The surface that this binder covers is a patch of strands, loops and a short helical stretch, where aromatic and other nonpolar side chains lie among charged and polar ones. It belongs to an ATP-dependent zinc protease from Cytophagia, and the binder is a helical minibinder of 88 residues.

Target sequence: MFKKAITIGRADKVDLPDFMLFNIDAKVDSGAYTSAINCSKVKVKTVDGEKVLCFSIPGNRIHEKKARSFSTTNFVQKRIKSSNGSIEERYVIKTHIELFGHKILTEFSLSDRSKMKFPILLGRKLLRQGFVIDVRKKNLSFQKKHKNEDSSTLKK

Starting binder: DKELDKLRDKILKIIVKILRKILANKKLARFLRKAFKRQGYDFNIYANGVENEAASMGSPETRFKRKMDFLKEMAQIVVQDALDQARQ

Backbone model:
Amino acid sequence: MFKKAITIGRADKVDLPDFMLFNIDAKVDSGAYTSAINCSKVKVKTVDGEKVLCFSIPGNRIHEKKARSFSTTNFVQKRIKSSNGSIEERYVIKTHIELFGHKILTEFSLSDRSKMKFPILLGRKLLRQGFVIDVRKKNLSFQKKHKNEDSSTLKK
Amino acid sequence: DKELDKLRDKILKIIVKILRKILANKKLARFLRKAFKRQGYDFNIYANGVENEAASMGSPETRFKRKMDFLKEMAQIVVQDALDQARQ
């Protein structure tokens, strides 16, 4: 938990450094407990007696021409209650998210729904670590990141 | 200089061969997965991220260089894991 509260807006651009994905659109979703990654082709297969979770992030969601494919042996399946009261089972992984200069290891459920507009949803499990939401603002982490970089990139 | 380029090419082929052996070896892959996990990483996601990033690069040389950097990054993570385990 941070010593001082950090203000986060309604939306931002964040990094998933383990994925080598940077400046990815994210929406704050205080109605959800667990953060989510919007992806596709979510399936589990068995390779040499081990279960491997496979998924893709469509290129259009990360402003790229090609989808990026990922796999992991480190996942769990959790029951997640949706806002309408129905229970969904989703795969959950742990990975780092970087925002406001902090690299945070947290859980992300994998949402296999093409209708979601944002590739990343930031839930209360992450936000309760010391974030305060200001719905009037956006991209505060992204702006801080690039403000710190301007002095180094503007050298002649 | 063509002789330097031939040496570089030979070294890159050796590195690719080692990377293939690392990825194919179940015991070594399990060791790496555990070391990465203790350091807070998922080895498969990290390796996929590197492969995806390298595939977006325009030349074979930059792709090999990114994969070469991945070997250095793996070594750094494994060394840090070993140092952390050596503490009392």

All structures and shifts in binding described here came from computation, not experiment. Each step altered the incumbent, the best design so far, and substitutions were carried forward only when a variant replaced it. Below, "position" always refers to the binder.

In the starting model, binder helix 3 lay across target residues D18 to M20 and R68 to T72. The preceding loop reached the target's N74, H96 and K103, while helix 2 formed salt bridges with target D48 and E50.

Step 1 combined G to L at position 40, Y to R at position 41 and N to E at position 52, and predicted affinity decreased sharply. In the binder's loop, the G40 backbone had hydrogen-bonded to target H96, while Y41 lay against target D18 and H96 and bonded to K103. Binder N52, in helix 3, had bonded to the backbone of target S69. The variant could not be placed reliably, so its contacts were unknown.

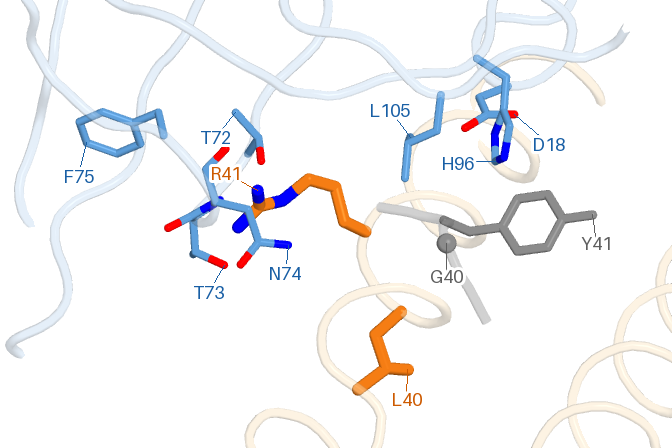
Y to R at position 41 and G to L at position 40, laid onto the incumbent's pose, with old side chains gray, new ones orange and target residues, including D18 and H96, blue. Here and below, any dashes link polar atoms that lie close in one sampled model; the description keeps to bonds found in a majority of the models.

Step 2 changed Y to M at position 46, in helix 3, and predicted affinity increased greatly. Tyrosine had rested against target M20, whereas methionine lay against target D18. Binder K67 and F70, in helix 4, gained contact with target M20 and D18 respectively, although binder E53 lost its contact with M20. The slimmer, flexible side chain may have let the helices settle better. This variant became the incumbent.

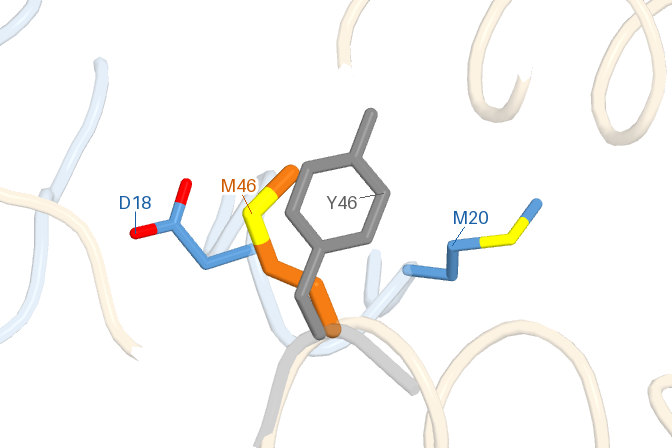
Y to M at position 46, with target D18 and M20.

In step 3, G to N at position 40 and N to D at position 52 left predicted affinity about the same. The new asparagine leaned on target L105, and the aspartate traded the hydrogen bond to target S69 for a salt bridge with target R68, perhaps an even exchange.

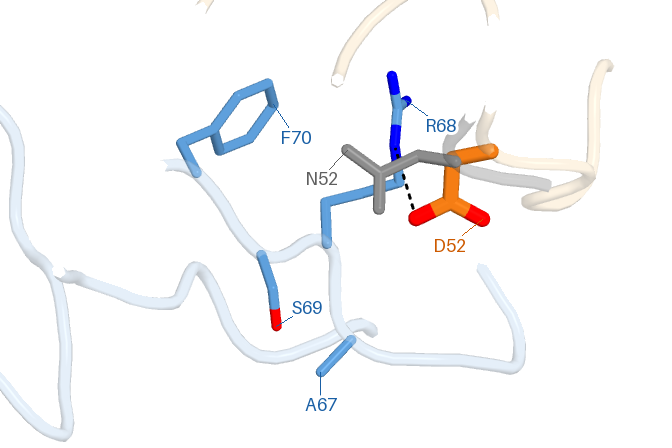
N to D at position 52, beside target R68 and S69.

Step 4 introduced E to W at position 53, R to L at position 66 and K to I at position 67, and predicted affinity increased. Glutamate in helix 3 had only grazed the target, but tryptophan covered its nonpolar M20 and F22. In helix 4, position 66 stayed marginal, and isoleucine touched target M20 less than lysine had. All three substitutions entered the incumbent, though this step could not apportion the credit.

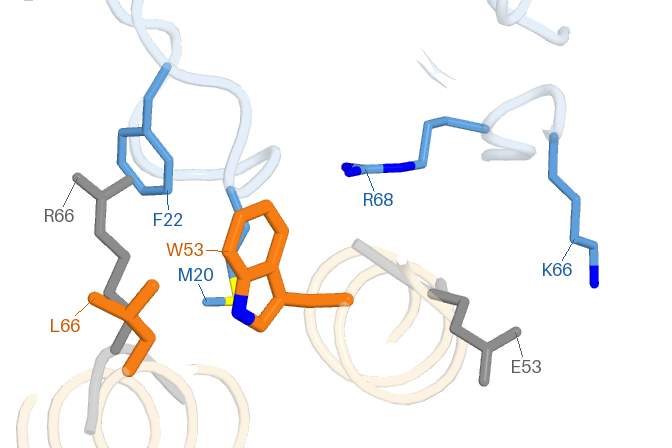
E to W at position 53 and R to L at position 66, near target M20 and F22.

Step 5, M to R at position 57 with F to V at position 70, made no appreciable difference to predicted affinity. Arginine kept the binder loop's contact with target K65 but brought like charges together. Valine, in helix 4, retained the contact with target M20 and lost that with D18.

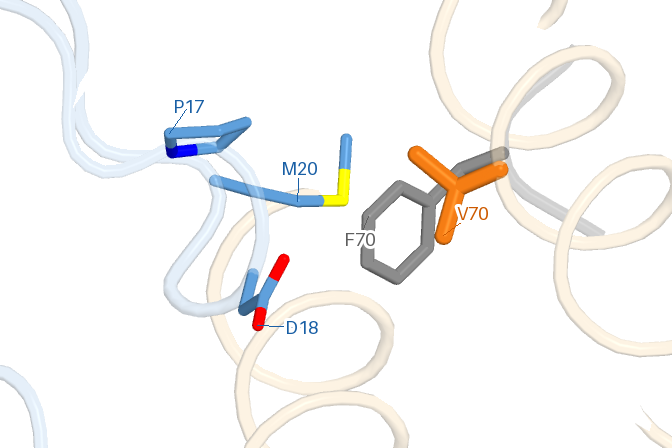
F to V at position 70, with target D18 and M20.

With N to D at position 44 and M to N at position 57 in step 6, predicted affinity held steady. Position 44, in helix 3, only skimmed target S71 and T72 in either form. Position 57 largely withdrew from target K65, suggesting that this contact contributed little.

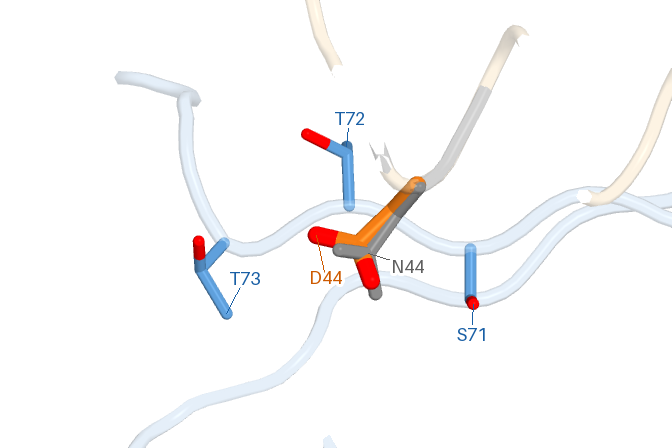
N to D at position 44, near target S71, T72 and T73.

Step 7 brought R to E at position 33, N to V at position 52 and A to E at position 55, and predicted affinity decreased. Reversing the charge in helix 2 removed the salt bridge to target E50. Valine still met target R68, but its side chain could not hydrogen-bond to target S69, and the glutamate at position 55 found no lasting partner. Either lost polar interaction could have contributed.

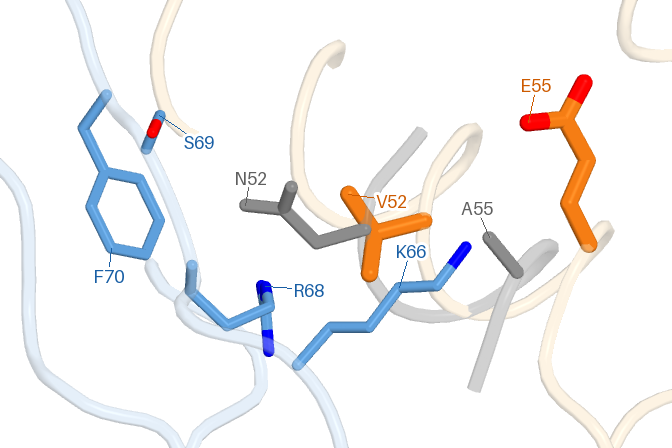
N to V at position 52 and A to E at position 55, with target K66, R68 and S69.

Step 8 changed Y to R at position 41, D to E at position 42 and I to L at position 45, producing a large decrease in predicted affinity. Binder I45 had nestled among target F19, F55 and F70, and binder D42 had hydrogen-bonded to target T72 and N74. No dependable arrangement emerged for the variant. Arginine at position 41, shared with step 1, was a plausible culprit because it would put positive charge near target K103, but it was never tried alone.

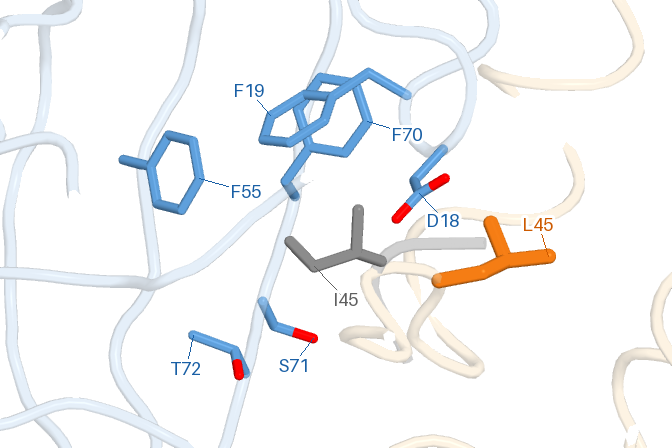
I to L at position 45, laid onto the incumbent's pose among target F19, F55 and F70.

In step 9, W to E at position 53 and L to R at position 66 increased predicted affinity. Glutamate gave up target F22 but kept M20 and formed a salt bridge with target R68, while position 66 remained peripheral. This new incumbent differed from the step 2 design only by isoleucine at position 67, so that substitution apparently accounted for the net gain across steps 4 and 9. Its slight contact with the target did not explain why.

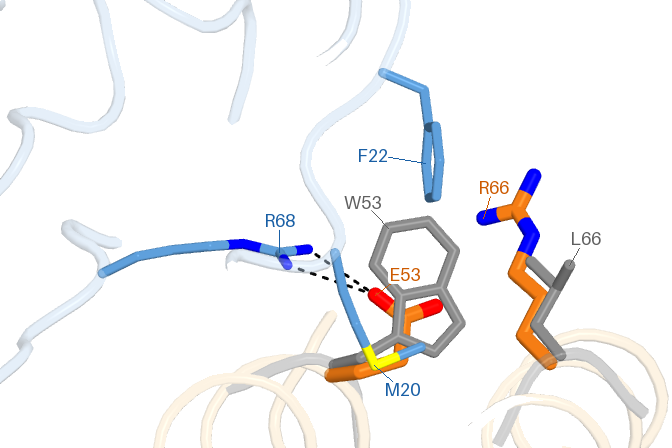
W to E at position 53 and L to R at position 66, with target M20, F22 and R68.

Step 10 changed F to A at position 70, and predicted affinity was essentially unchanged. Alanine still reached target M20 but not D18. Elsewhere, a hydrogen bond to target S71 passed from binder N48 to binder N44, and binder V50 met target M20, possibly compensating for the missing ring.

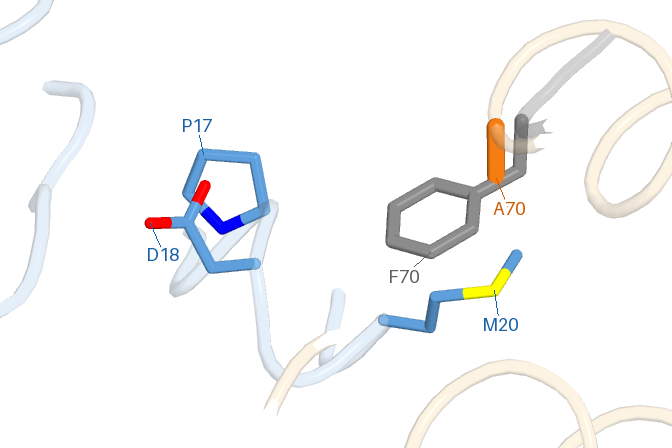
F to A at position 70, beside target P17, D18 and M20.

After G to Y at position 40 in step 11, predicted affinity stayed level. The ring rested on target L105, which glycine had hardly reached. As in step 3, added contact with this leucine brought no evident benefit.

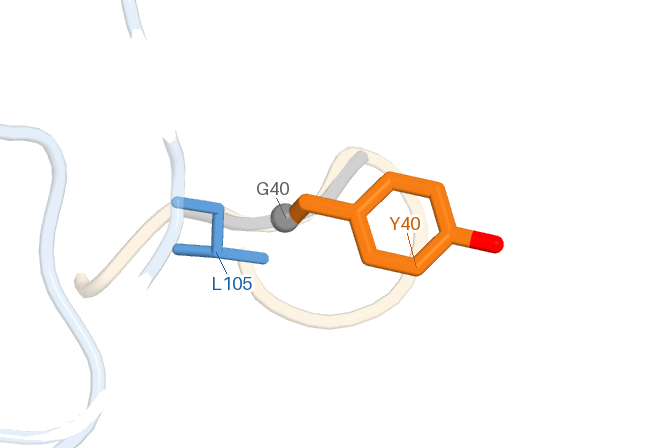
G to Y at position 40, with target L105.

Step 12, A to N at position 55, had no clear effect on predicted affinity. Both side chains merely brushed target K66, consistent with a site on the rim of the interface.

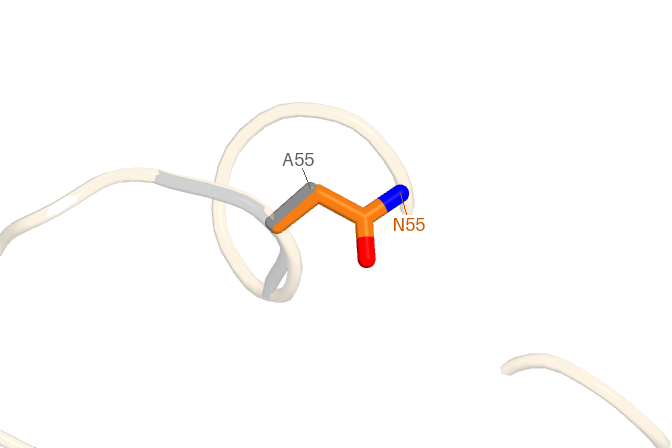
A to N at position 55, with no target residue near enough to draw.

Step 13 paired N to D at position 44 with F to A at position 70, and predicted affinity scarcely moved. Aspartate stayed at the fringe, and alanine lost contact with target D18. In helix 2, binder R33 lost its salt bridge to target E50 as binder K26 gained one to target D48, changes that may have balanced.

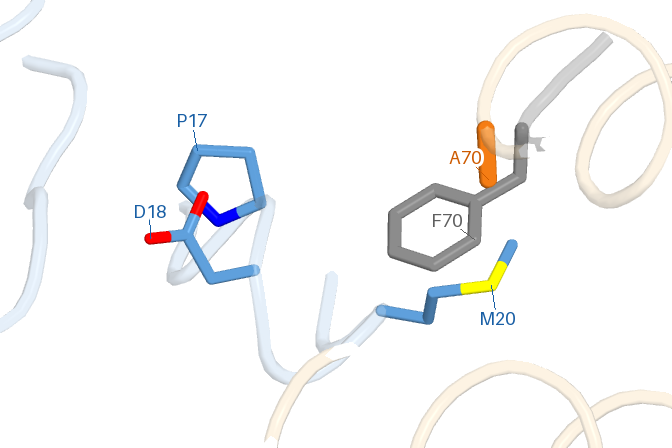
F to A at position 70, near target D18 and M20.

In step 14, N to W at position 52 gave much the same predicted affinity. Tryptophan, also a hydrogen-bond donor, preserved the bond to the target's S69 backbone and spread across target R68 to F70. However, binder I45 lost contact with target D18 and F55, which may have offset the broader coverage.

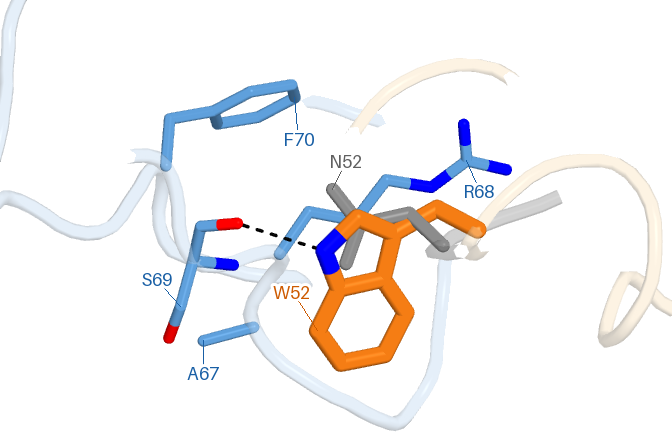
N to W at position 52, with target R68, S69 and F70.

Step 15 combined L to K at position 23, G to Q at position 58 and F to A at position 70, without a notable shift in predicted affinity. Position 23, in helix 1, had no persistent target contact before or after, and the loop glutamine only skirted target E64. Alanine again kept contact with target M20 alone.

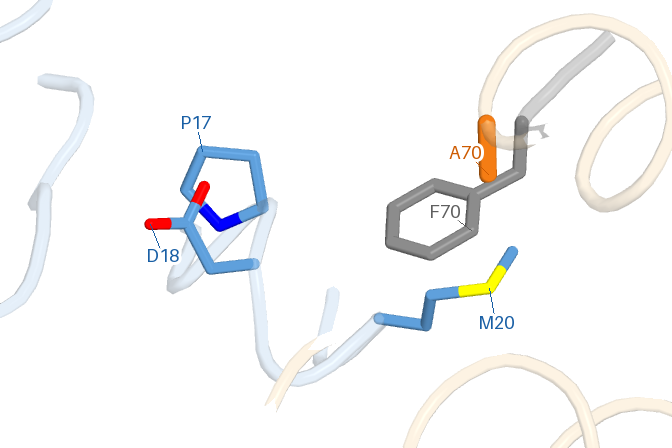
F to A at position 70, alongside target P17, D18 and M20.

With F to M at position 70 in step 16, predicted affinity remained comparable. Methionine reproduced the ring's contacts with target D18 and M20, another sign that this site did not need an aromatic residue.

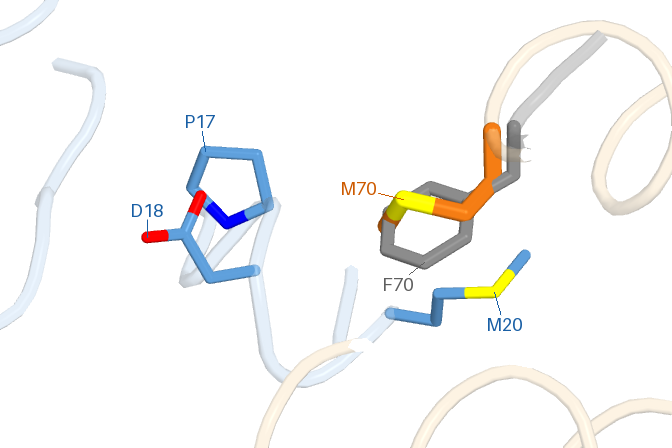
F to M at position 70, with target D18 and M20.

Step 17 introduced R to L at position 33, N to Y at position 44 and M to K at position 46, and predicted affinity decreased steeply. Leucine could not supply arginine's salt bridge to target E50 or its hydrogen bond to target T73. Tyrosine added bulk at the rim, and lysine put a charge where methionine had fitted against target D18. With no trustworthy model of the complex, the cause remained unresolved.

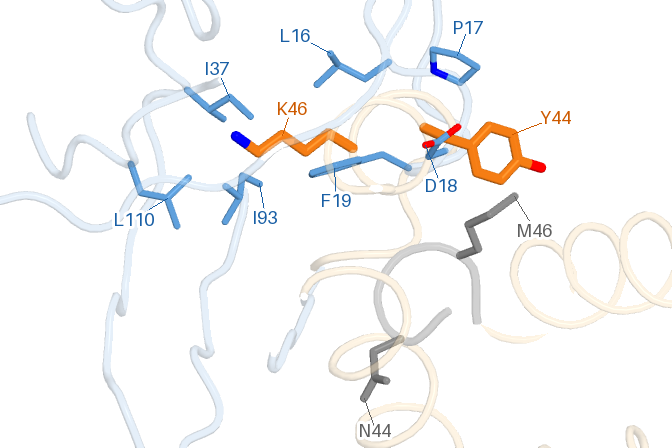
N to Y at position 44 and M to K at position 46, laid onto the incumbent's pose near target D18 and F19.

Step 18 changed I to L at position 45 and F to I at position 70, and predicted affinity decreased. Leucine stayed among the target's phenylalanines but lost target D18, while position 70 kept its partners. Since position 70 had tolerated valine, alanine and methionine, the altered branching at position 45 was the likelier cause, though it was not isolated.

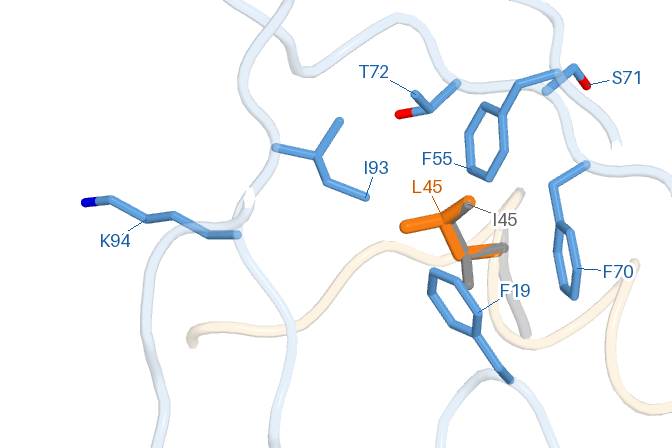
I to L at position 45, among target F19, F55 and F70.

The best design overall was the incumbent from step 9, with a predicted affinity far above that of the start. It carried Y to M at position 46 and K to I at position 67.

Final binder: DKELDKLRDKILKIIVKILRKILANKKLARFLRKAFKRQGYDFNIMANGVENEAASMGSPETRFKRIMDFLKEMAQIVVQDALDQARQ

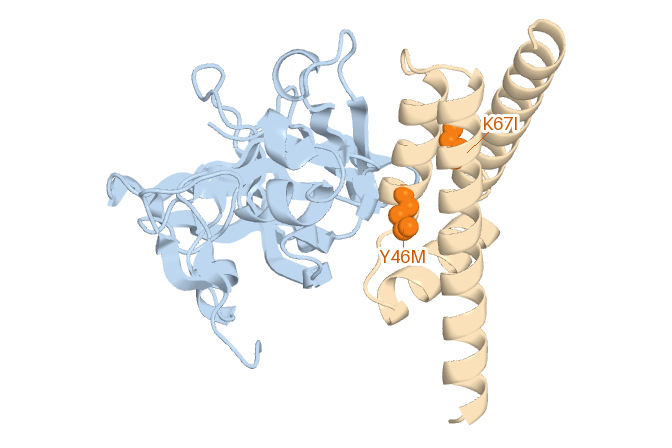
The final complex, with the target pale blue, the binder pale orange and side chains that differ from the start as orange spheres.

Against this target, the predictions favored isoleucine at position 45 to fit the phenylalanine cluster, methionine over tyrosine at position 46, and isoleucine over lysine at position 67. Around these, the favored design kept polar partners: binder Y41 for target K103, binder D42 for target T72 and N74, binder N48 for target S71, and binder R33 and E53 opposite target E50 and R68.

Position 52 seemed to accept side chains that bonded to either target S69 or R68, while positions 40, 57 and 70 tolerated variety without gain. The predictions argued against disturbing positions 41, 42 and 45, removing the arginine at position 33 or placing lysine at position 46, although each of those cautions rested on variants with several substitutions.